# Substitutions in a minibinder against Pedobacter single-stranded DNA-binding protein

The target is single-stranded DNA-binding protein from Pedobacter.

Target sequence: MKNSKNSLQLVGFAGSDPKIFNLESGKRMAKLSIAVNDSYRDSEGKSKTHWFDLIFWNNKMSLVEDIVKKGTKFSIKGSLTTQTFTDKDQKTVTKTAIVVNHLEIVSPEQEEE

Starting binder: QSFMEDMFNFGAKEGYSKKEMDEAFEMVRDRDLAAEAEKDEDERDRKEGAAMYFFLKDAEEIKKRNNQ

Computed backbone of the complex, before any changes:
């Protein structure tokens, strides 16, 4: 099925080396945060950095393993997923993650403008 | 063998208690069921990836809450 309703693209920097999870079934996952900076600054000259959690599952591990490390600039395409956690105290927290299906390394020298 | 077993086995290796994992699994049960029912392999993989991620994330939140 085409995923035309839930598709996004981000360009940013790896906040850390990917964390690798090897499961007993042989399935694998990597977790990685991407730091995405705003393209313009506020009235005080500050820009906002947005942090998103990236998930690479099973056959998508080849996109990131031994390719991305802390500080690497890269582009991803993927789909957004969210989950609301409501604990026993009725406190609600909404979490967001991105399931990645495509990754390209970006050279800082390749930025246009 | 099952994806649920993968979650619990890995959660135990990460140091979460059975009580923490049981509560975390409740938060992702619908995701696990949806992945199991999904016939498209790529969509099933995406659903499993999200379920595993949130399972571990929720287990960590439960552990932090219980240590406060």
């Amino acid at each position: 099925m085409k995923n035309s309703k839930n598709s996004l693209q981000l360009v940013g920097f790896a906040g850390s080396d990917p964390k690798i999870f090897n499961l007993e079934s042989g399935k694998r996952m990597a977790k990685l945060s991407i730091a995405v900076n705003d393209s313009y600054r506020d009235s005080e000259g500050k820009s906002k950095t947005h942090w998103f959690d990236l998930i690479f599952w099973n056959n998508k591990m080849s996109l990131v393993e031994d390719i991305v490390k802390k500080g690497t600039k890269f582009s991803i395409k993927g789909s957004l997923t969210t989950q609301t956690f409501t604990d026993k105290d009725q406190k609600t927290v909404t979490k967001t993650a991105i399931v990645v299906n495509h990754l390209e390394i970006v050279s800082p020298e390749q930025e246009e403008e | 063998q099952s994806f649920m077993e993968d979650m619990f086995n890995f959660g135990a290796k990460e140091g979460y208690s059975k009580k923490e994992m049981d509560e975390a699994f409740e938060m992702v049960r619908d995701r696990d069921l949806a992945a199991e029912a999904e016939k498209d392999e790529d969509e099933r993989d995406r659903k499993e990836g999200a379920a595993m991620y949130f399972f571990l994330k929720d287990a960590e939140e439960i552990k932090k809450r219980n240590n406060q």

All structures here are generated by computer, and all effects on binding are predicted from them rather than measured.

(1) With lysine in place of Arg31 in the binder's second helix and proline in place of Gly49 in its third, predicted binding strength shrinks sharply. Arg31 hydrogen-bonds to target Thr81, Gln83 and the Thr82 backbone, while Gly49 only grazes the target. The variant has no reliable placement. Lysine offers fewer hydrogen-bond donors and proline disrupts helices, so either could be responsible.

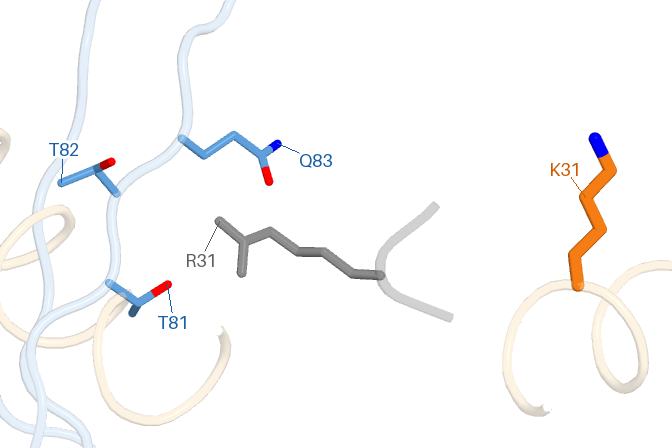
Lysine in place of Arg31, overlaid on the earlier pose near target Thr81, Thr82 and Gln83, with the old side chain gray, the new orange and target residues blue. Throughout, dashed lines are the polar contacts of just the one model drawn; a bond that most other predictions lack is treated as absent in the text.

(2) The variant with serine in place of both Asn9 and Lys57, and glutamate in place of loop residue Lys39, is a stronger predicted binder. In the third helix, Lys57 lies near the like-charged target Lys31 and against target Lys95; serine removes that charge and hydrogen-bonds to Lys95, a plausible source of the gain. In the first helix, Ser9 gives up a hydrogen bond to target Glu24, and position 39 has no lasting contact before or after. All three substitutions enter the running best.

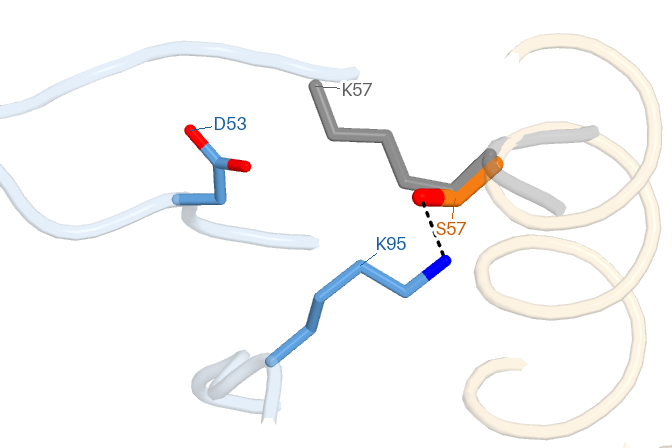
Serine in place of Lys57, with target Asp53 and Lys95.

(3) If asparagine goes in place of Met27 and leucine in place of Phe54, the running best is expected to remain much the better binder. Asn27, in the second helix, keeps methionine's contacts with target Gln83 and Phe85. In the third helix, Phe54 covers target Thr81, Thr82, Gln83 and Lys95, but leucine reaches only Gln83, suggesting that this patch needs a broad ring.

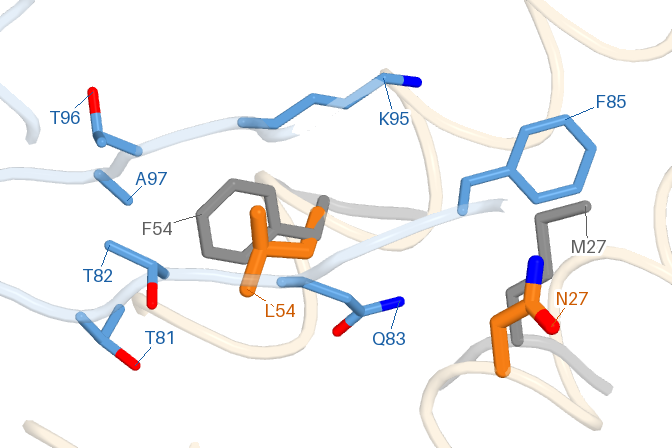
Leucine in place of Phe54 and asparagine in place of Met27, with target Thr81, Gln83, Phe85 and Lys95.

(4) With glutamine in place of Arg31 and leucine in place of Phe54, modelled binding trails that of the running best by far. The shorter glutamine loses arginine's hydrogen bonds, and leucine contacts only target Thr81 and Gln83. Both substitutions thin the hold on one target strand, and new hydrogen bonds elsewhere do not compensate.

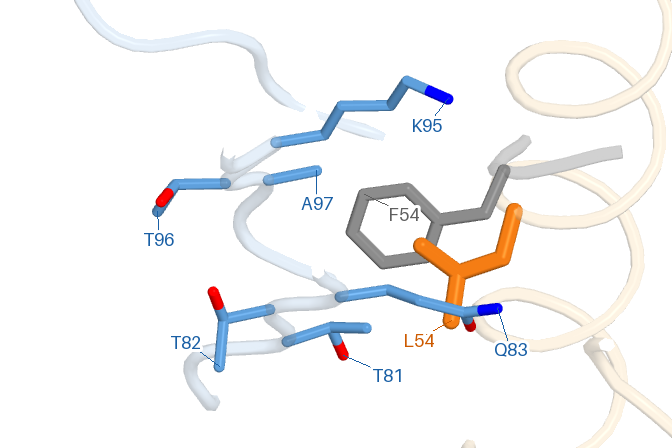
Leucine in place of Phe54, with target Thr81, Thr82, Gln83 and Lys95.

(5) Engineered into the running best, serine in place of Asp6, asparagine in place of Lys13 and tryptophan in place of Glu48 greatly loosen predicted binding. The first helix loses Asp6's hydrogen bonds to target Ser25 and Lys13's salt bridge to target Glu24. In the third helix, Trp48 still rests on target Trp57 but cannot pair with target Lys27 as glutamate does. These polar losses probably add up.

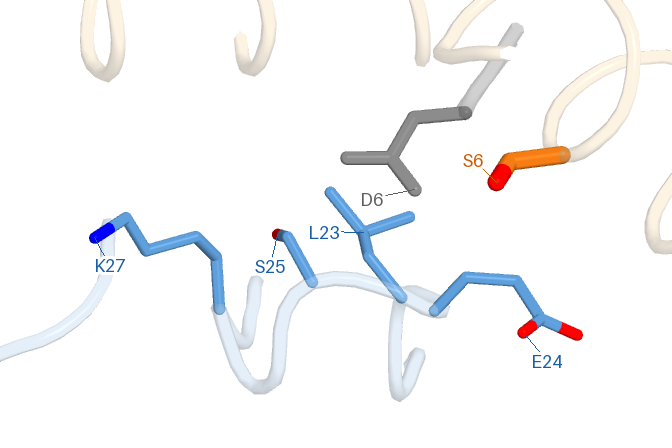
Serine in place of Asp6, with target Leu23, Glu24, Ser25 and Lys27.

(6) With alanine in place of Met27, tyrosine in place of loop residue Glu38 and arginine in place of Tyr53, the binder is predicted to grip far worse. No dependable pose emerges. Tyr53, in the third helix, lies against target Lys31, Ile55 and Ala97 and hydrogen-bonds to target Asp53. Trading this ring for a positive charge beside a lysine may be costly, though alanine also removes the side chain next to target Phe85.

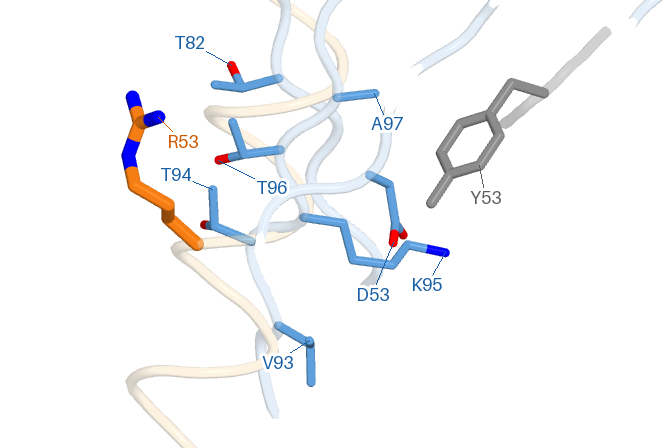
Arginine in place of Tyr53, overlaid on the earlier pose near target Asp53, Lys95 and Ala97.

(7) For the variant with phenylalanine in place of Arg31, arginine in place of Lys47 and aspartate in place of Glu48, computed binding strength falls. Phenylalanine cannot make arginine's hydrogen bonds and merely brushes target Thr81 and Thr82. Aspartate stays against target Trp57 but loses the salt bridge to target Lys27, presumably being too short. Position 47 has no persistent contact either way.

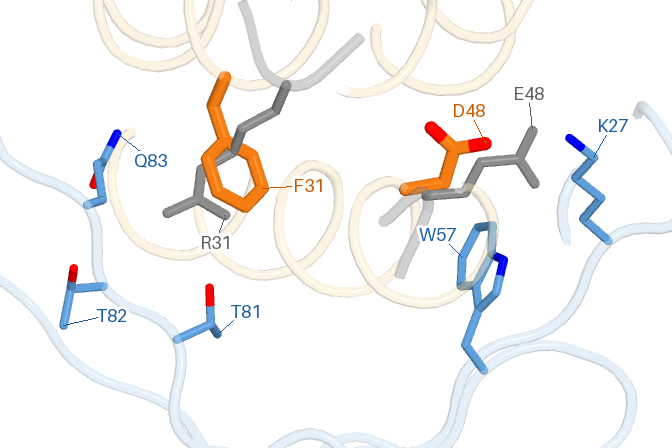
Phenylalanine in place of Arg31 and aspartate in place of Glu48, with target Lys27, Trp57, Thr81, Thr82 and Gln83.

(8) The variant with glycine in place of Phe10 and isoleucine in place of Glu14 is a much weaker predicted binder. In the running best, these first-helix residues respectively cover target Phe21 and Leu23 and form a salt bridge with target Lys19. The substitutions can supply neither interaction, which may explain why the model cannot settle on a pose.

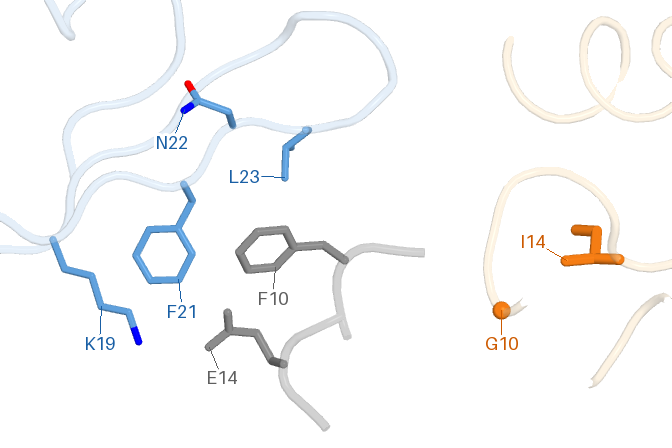
Glycine in place of Phe10 and isoleucine in place of Glu14, overlaid on the earlier pose near target Lys19, Phe21 and Leu23.

(9) If the third helix takes tyrosine in place of Arg46 and aspartate in place of Ala50, the running best is expected to stay the better binder. Tyrosine adds target Ser79 to arginine's contact with target Val99, and aspartate hydrogen-bonds to target Thr81, which alanine hardly reaches. These gains do not explain the decline; partly burying aspartate's charge is one possible cost.

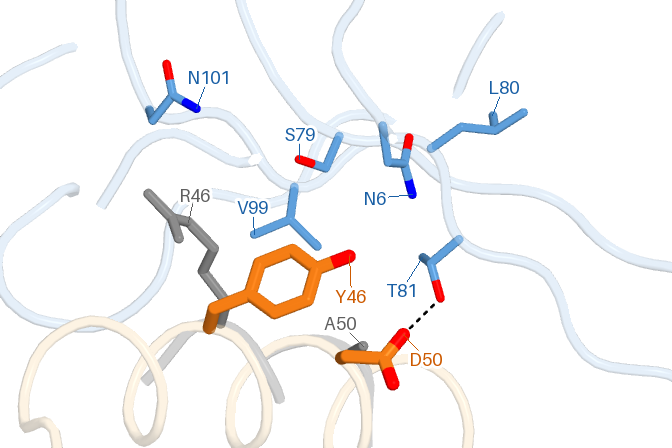
Tyrosine in place of Arg46 and aspartate in place of Ala50, with target Ser79, Thr81 and Val99.

(10) With aspartate in place of Glu14 and glutamate in place of Leu56, predicted binding falls far behind that of the running best. The variant's position is uncertain. Aspartate may be too short to reach target Lys19, while glutamate puts a charge where the third helix's Leu56 makes a nonpolar contact with target Phe21.

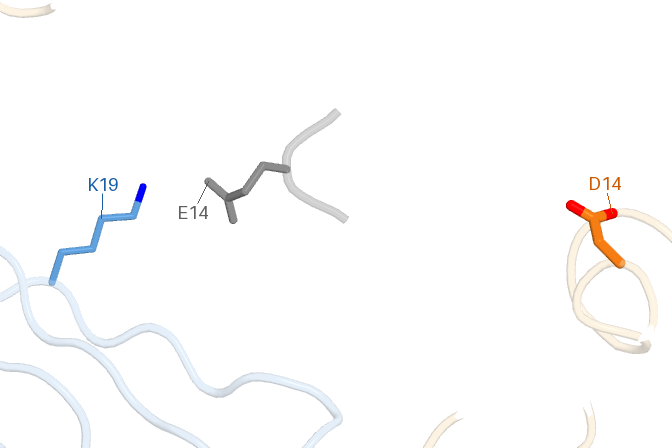
Aspartate in place of Glu14, overlaid on the earlier pose near target Lys19.

(11) Introduced together, leucine in place of Asp6 and histidine in place of Phe10 greatly loosen modelled binding. No credible pose is found. Leucine cannot reproduce the hydrogen bonds to target Ser25, and the more polar histidine is probably a poorer partner for target Phe21 and Leu23.

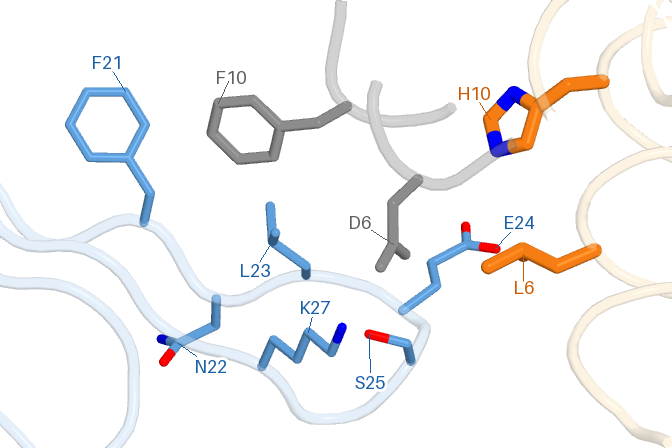
Leucine in place of Asp6 and histidine in place of Phe10, overlaid on the earlier pose near target Phe21, Leu23 and Ser25.

(12) With lysine in place of Glu38 and phenylalanine in place of Glu48, the binder's predicted grip is far worse. Its placement is unreliable. Since Glu38 has no stable target contact, losing Glu48's salt bridge to target Lys27 is the likelier cause, although the binder also becomes markedly more positive.

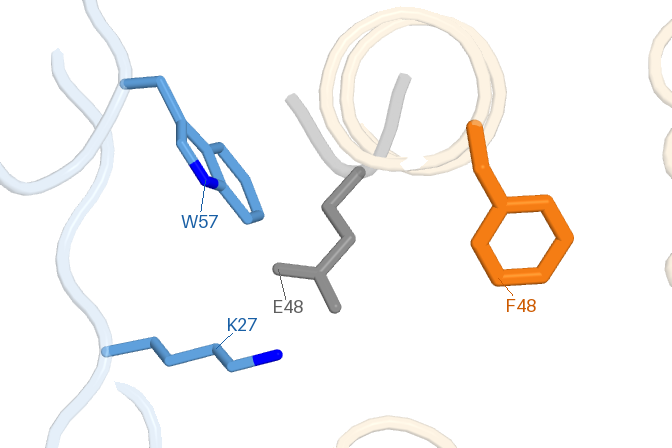
Phenylalanine in place of Glu48, with target Lys27 and Trp57.

(13) For the variant with arginine in place of Leu56 and leucine in place of Glu61, expected binding strength drops steeply. The original third-helix residues rest on target Phe21 and Phe85, respectively, and the variant yields no trustworthy pose. Both charges tried at position 56 accompany large losses, suggesting a nonpolar preference, though neither is tested alone.

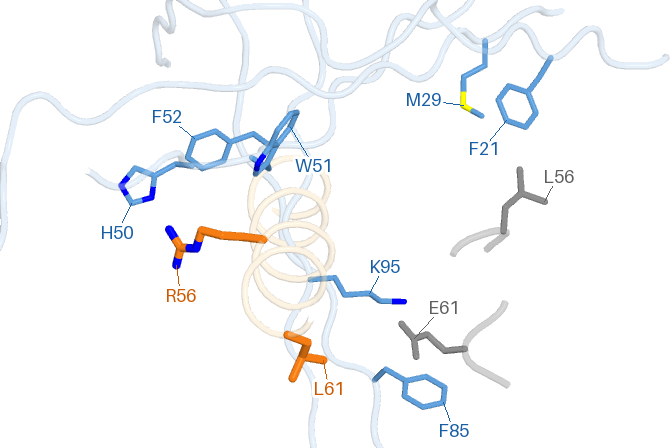
Leucine in place of Glu61 and arginine in place of Leu56, overlaid on the earlier pose near target Phe21, Phe85 and Lys95.

(14) The variant with glutamate in place of Asp6, methionine in place of Glu48 and lysine in place of Phe54 is a far weaker predicted binder. It has no well-defined pose. The longer acid may fit target Ser25 poorly, methionine cannot form a salt bridge with target Lys27, and lysine brings a like charge toward target Lys95. Their shares cannot be separated.

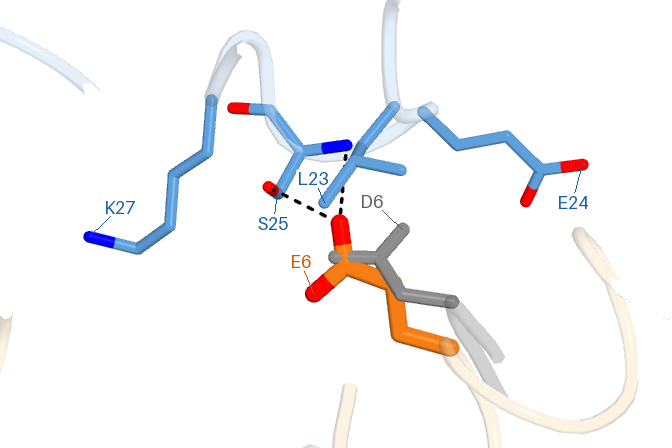
Glutamate in place of Asp6, with target Leu23, Glu24, Ser25 and Lys27.

(15) If glutamine goes in place of Arg31 and tyrosine in place of Phe54, the running best is expected to be roughly matched. Glutamine again loses arginine's hydrogen bonds, and several contacts with target Phe85 lapse. Tyrosine, however, keeps phenylalanine's packing and adds hydrogen bonds to the target backbone at Thr81, Lys95 and Ala97. This variant differs from variant 4 only at position 54, so tyrosine is clearly favored over leucine here. The running best is unchanged.

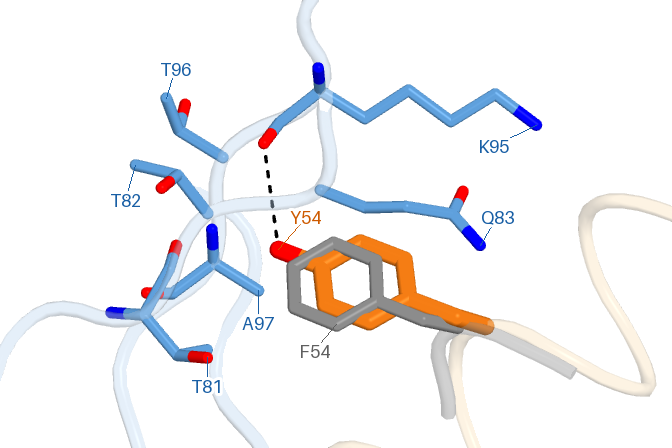
Tyrosine in place of Phe54, with target Thr81, Thr82, Gln83, Lys95 and Ala97.

(16) With phenylalanine in place of Arg46 and alanine in place of Gly49, predicted binding surpasses that of the running best. Phenylalanine spreads over target Ser79, Leu80, Thr81 and Val99, where arginine meets only Val99. Alanine's methyl group settles against target Trp57 and Val99, which glycine scarcely reaches or misses, and should also steady the helix. Closer nonpolar packing plausibly explains the gain, and both substitutions are carried forward.

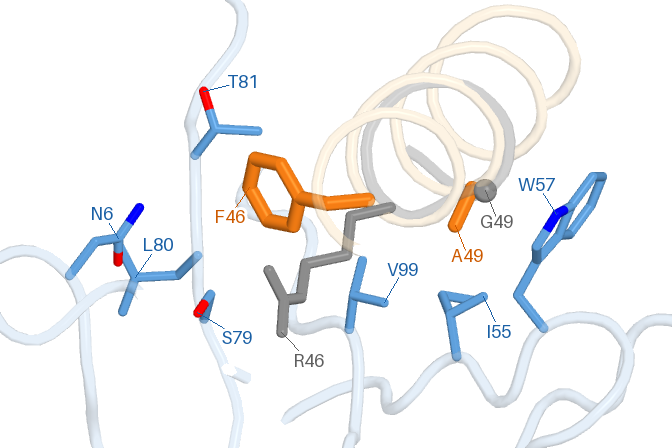
Phenylalanine in place of Arg46 and alanine in place of Gly49, with target Trp57, Ser79, Leu80, Thr81 and Val99.

(17) Engineered into the new running best, leucine in place of Phe10 and glutamine in place of Arg65 tighten predicted binding. Leucine retains the contacts with target Phe21 and Leu23, so a ring appears unnecessary. The binder's Ser9 now hydrogen-bonds to target Glu24, and its Glu14 meets target Phe21. Late in the third helix, Gln65 keeps the contact with target Asp87 and adds target Lys88, perhaps because it carries no positive charge. Both substitutions are kept.

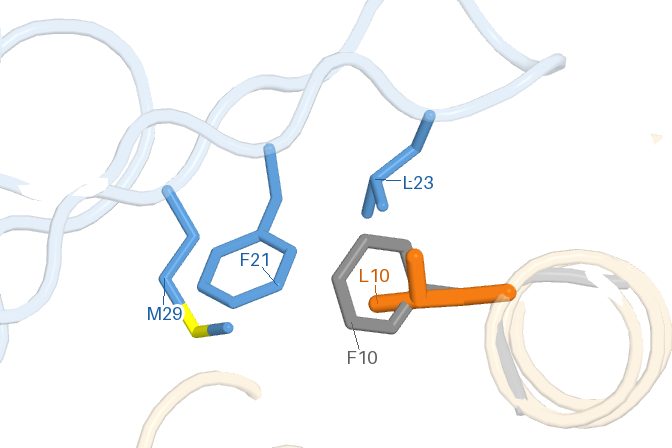
Leucine in place of Phe10, with target Phe21, Leu23 and Met29.

(18) With leucine in place of Met27, methionine in place of Arg31 and asparagine in place of Phe54, the binder is modelled to grip far worse. No convincing pose results. Methionine cannot replace arginine's hydrogen bonds to target Thr82 and Gln83, and asparagine lacks the ring that covers the same strand. Leucine's effect beside target Phe85 is unresolved.

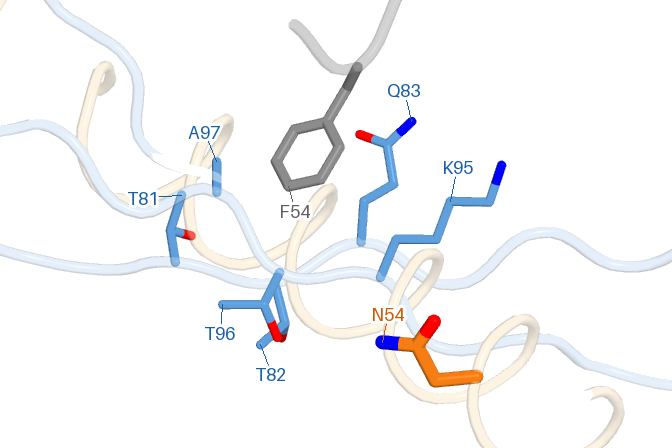
Asparagine in place of Phe54, overlaid on the earlier pose near target Thr81, Thr82, Gln83 and Lys95.

(19) For the variant with tyrosine in place of Phe3 and lysine in place of Ala50, predicted binding strength shrinks greatly. The model cannot place it with confidence. Phe3, in the first helix, lies against target Trp57, where an added hydroxyl may fit poorly. Ala50 sits close to target Thr81 and Val99, which may leave little room for a long, charged side chain.

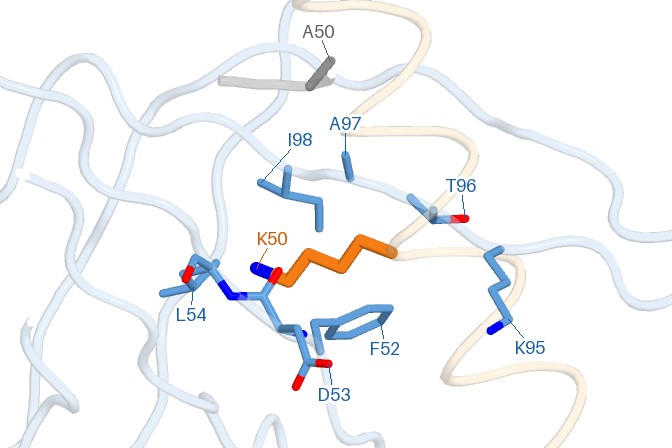
Lysine in place of Ala50, overlaid on the earlier pose near target Asp53, Lys95 and Ala97.

The best design overall is variant 17, which carries the substitutions of variants 2, 16 and 17. It has a confidently modelled interface and is predicted to bind far better than the starting design.

Final binder: QSFMEDMFSLGAKEGYSKKEMDEAFEMVRDRDLAAEAEEDEDERDFKEAAAMYFFLSDAEEIKKQNNQ

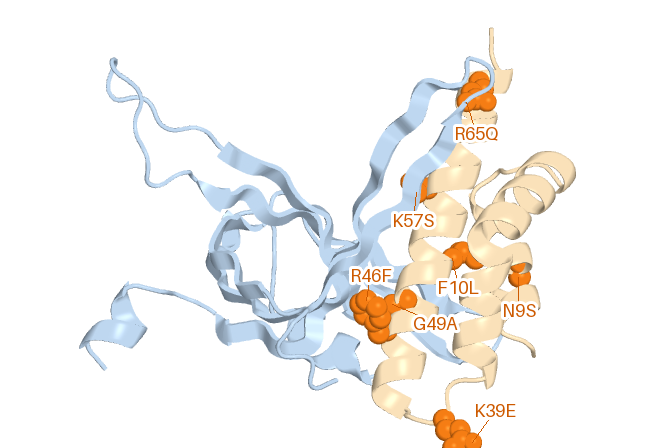
The final complex, with the target pale blue, the binder pale orange and side chains that differ from the start as orange spheres.

Although the substitutions never come singly, the predictions favor a consistent pattern. The binder's third helix carries most of the interface. It does best with rings at positions 53 and 54: tyrosine against target Asp53, Ile55 and Ala97, and phenylalanine or perhaps tyrosine over target Thr81 to Gln83. Phe46 and Ala49 together suit the surface around target Val99, with a small, uncharged residue at position 50. Nonpolar side chains at binder positions 3, 10, 52 and 56 cover the target patch formed by Phe21, Leu23, Met29 and Trp57.

Around this core, the favored polar pairs are binder Asp6 with target Ser25, binder Glu14 with target Lys19, and binder Glu48 with target Lys27. Binder Arg31 hydrogen-bonds to target Thr82 and Gln83, and its replacement is tolerated only alongside Tyr54. Neutral polar residues are favored at binder positions 57 and 65, near the target's lysines. The predictions argue against losing the rings at 53 and 54, placing charges at 50 or 56, altering the acids at 6, 14 and 48, and putting proline in the third helix.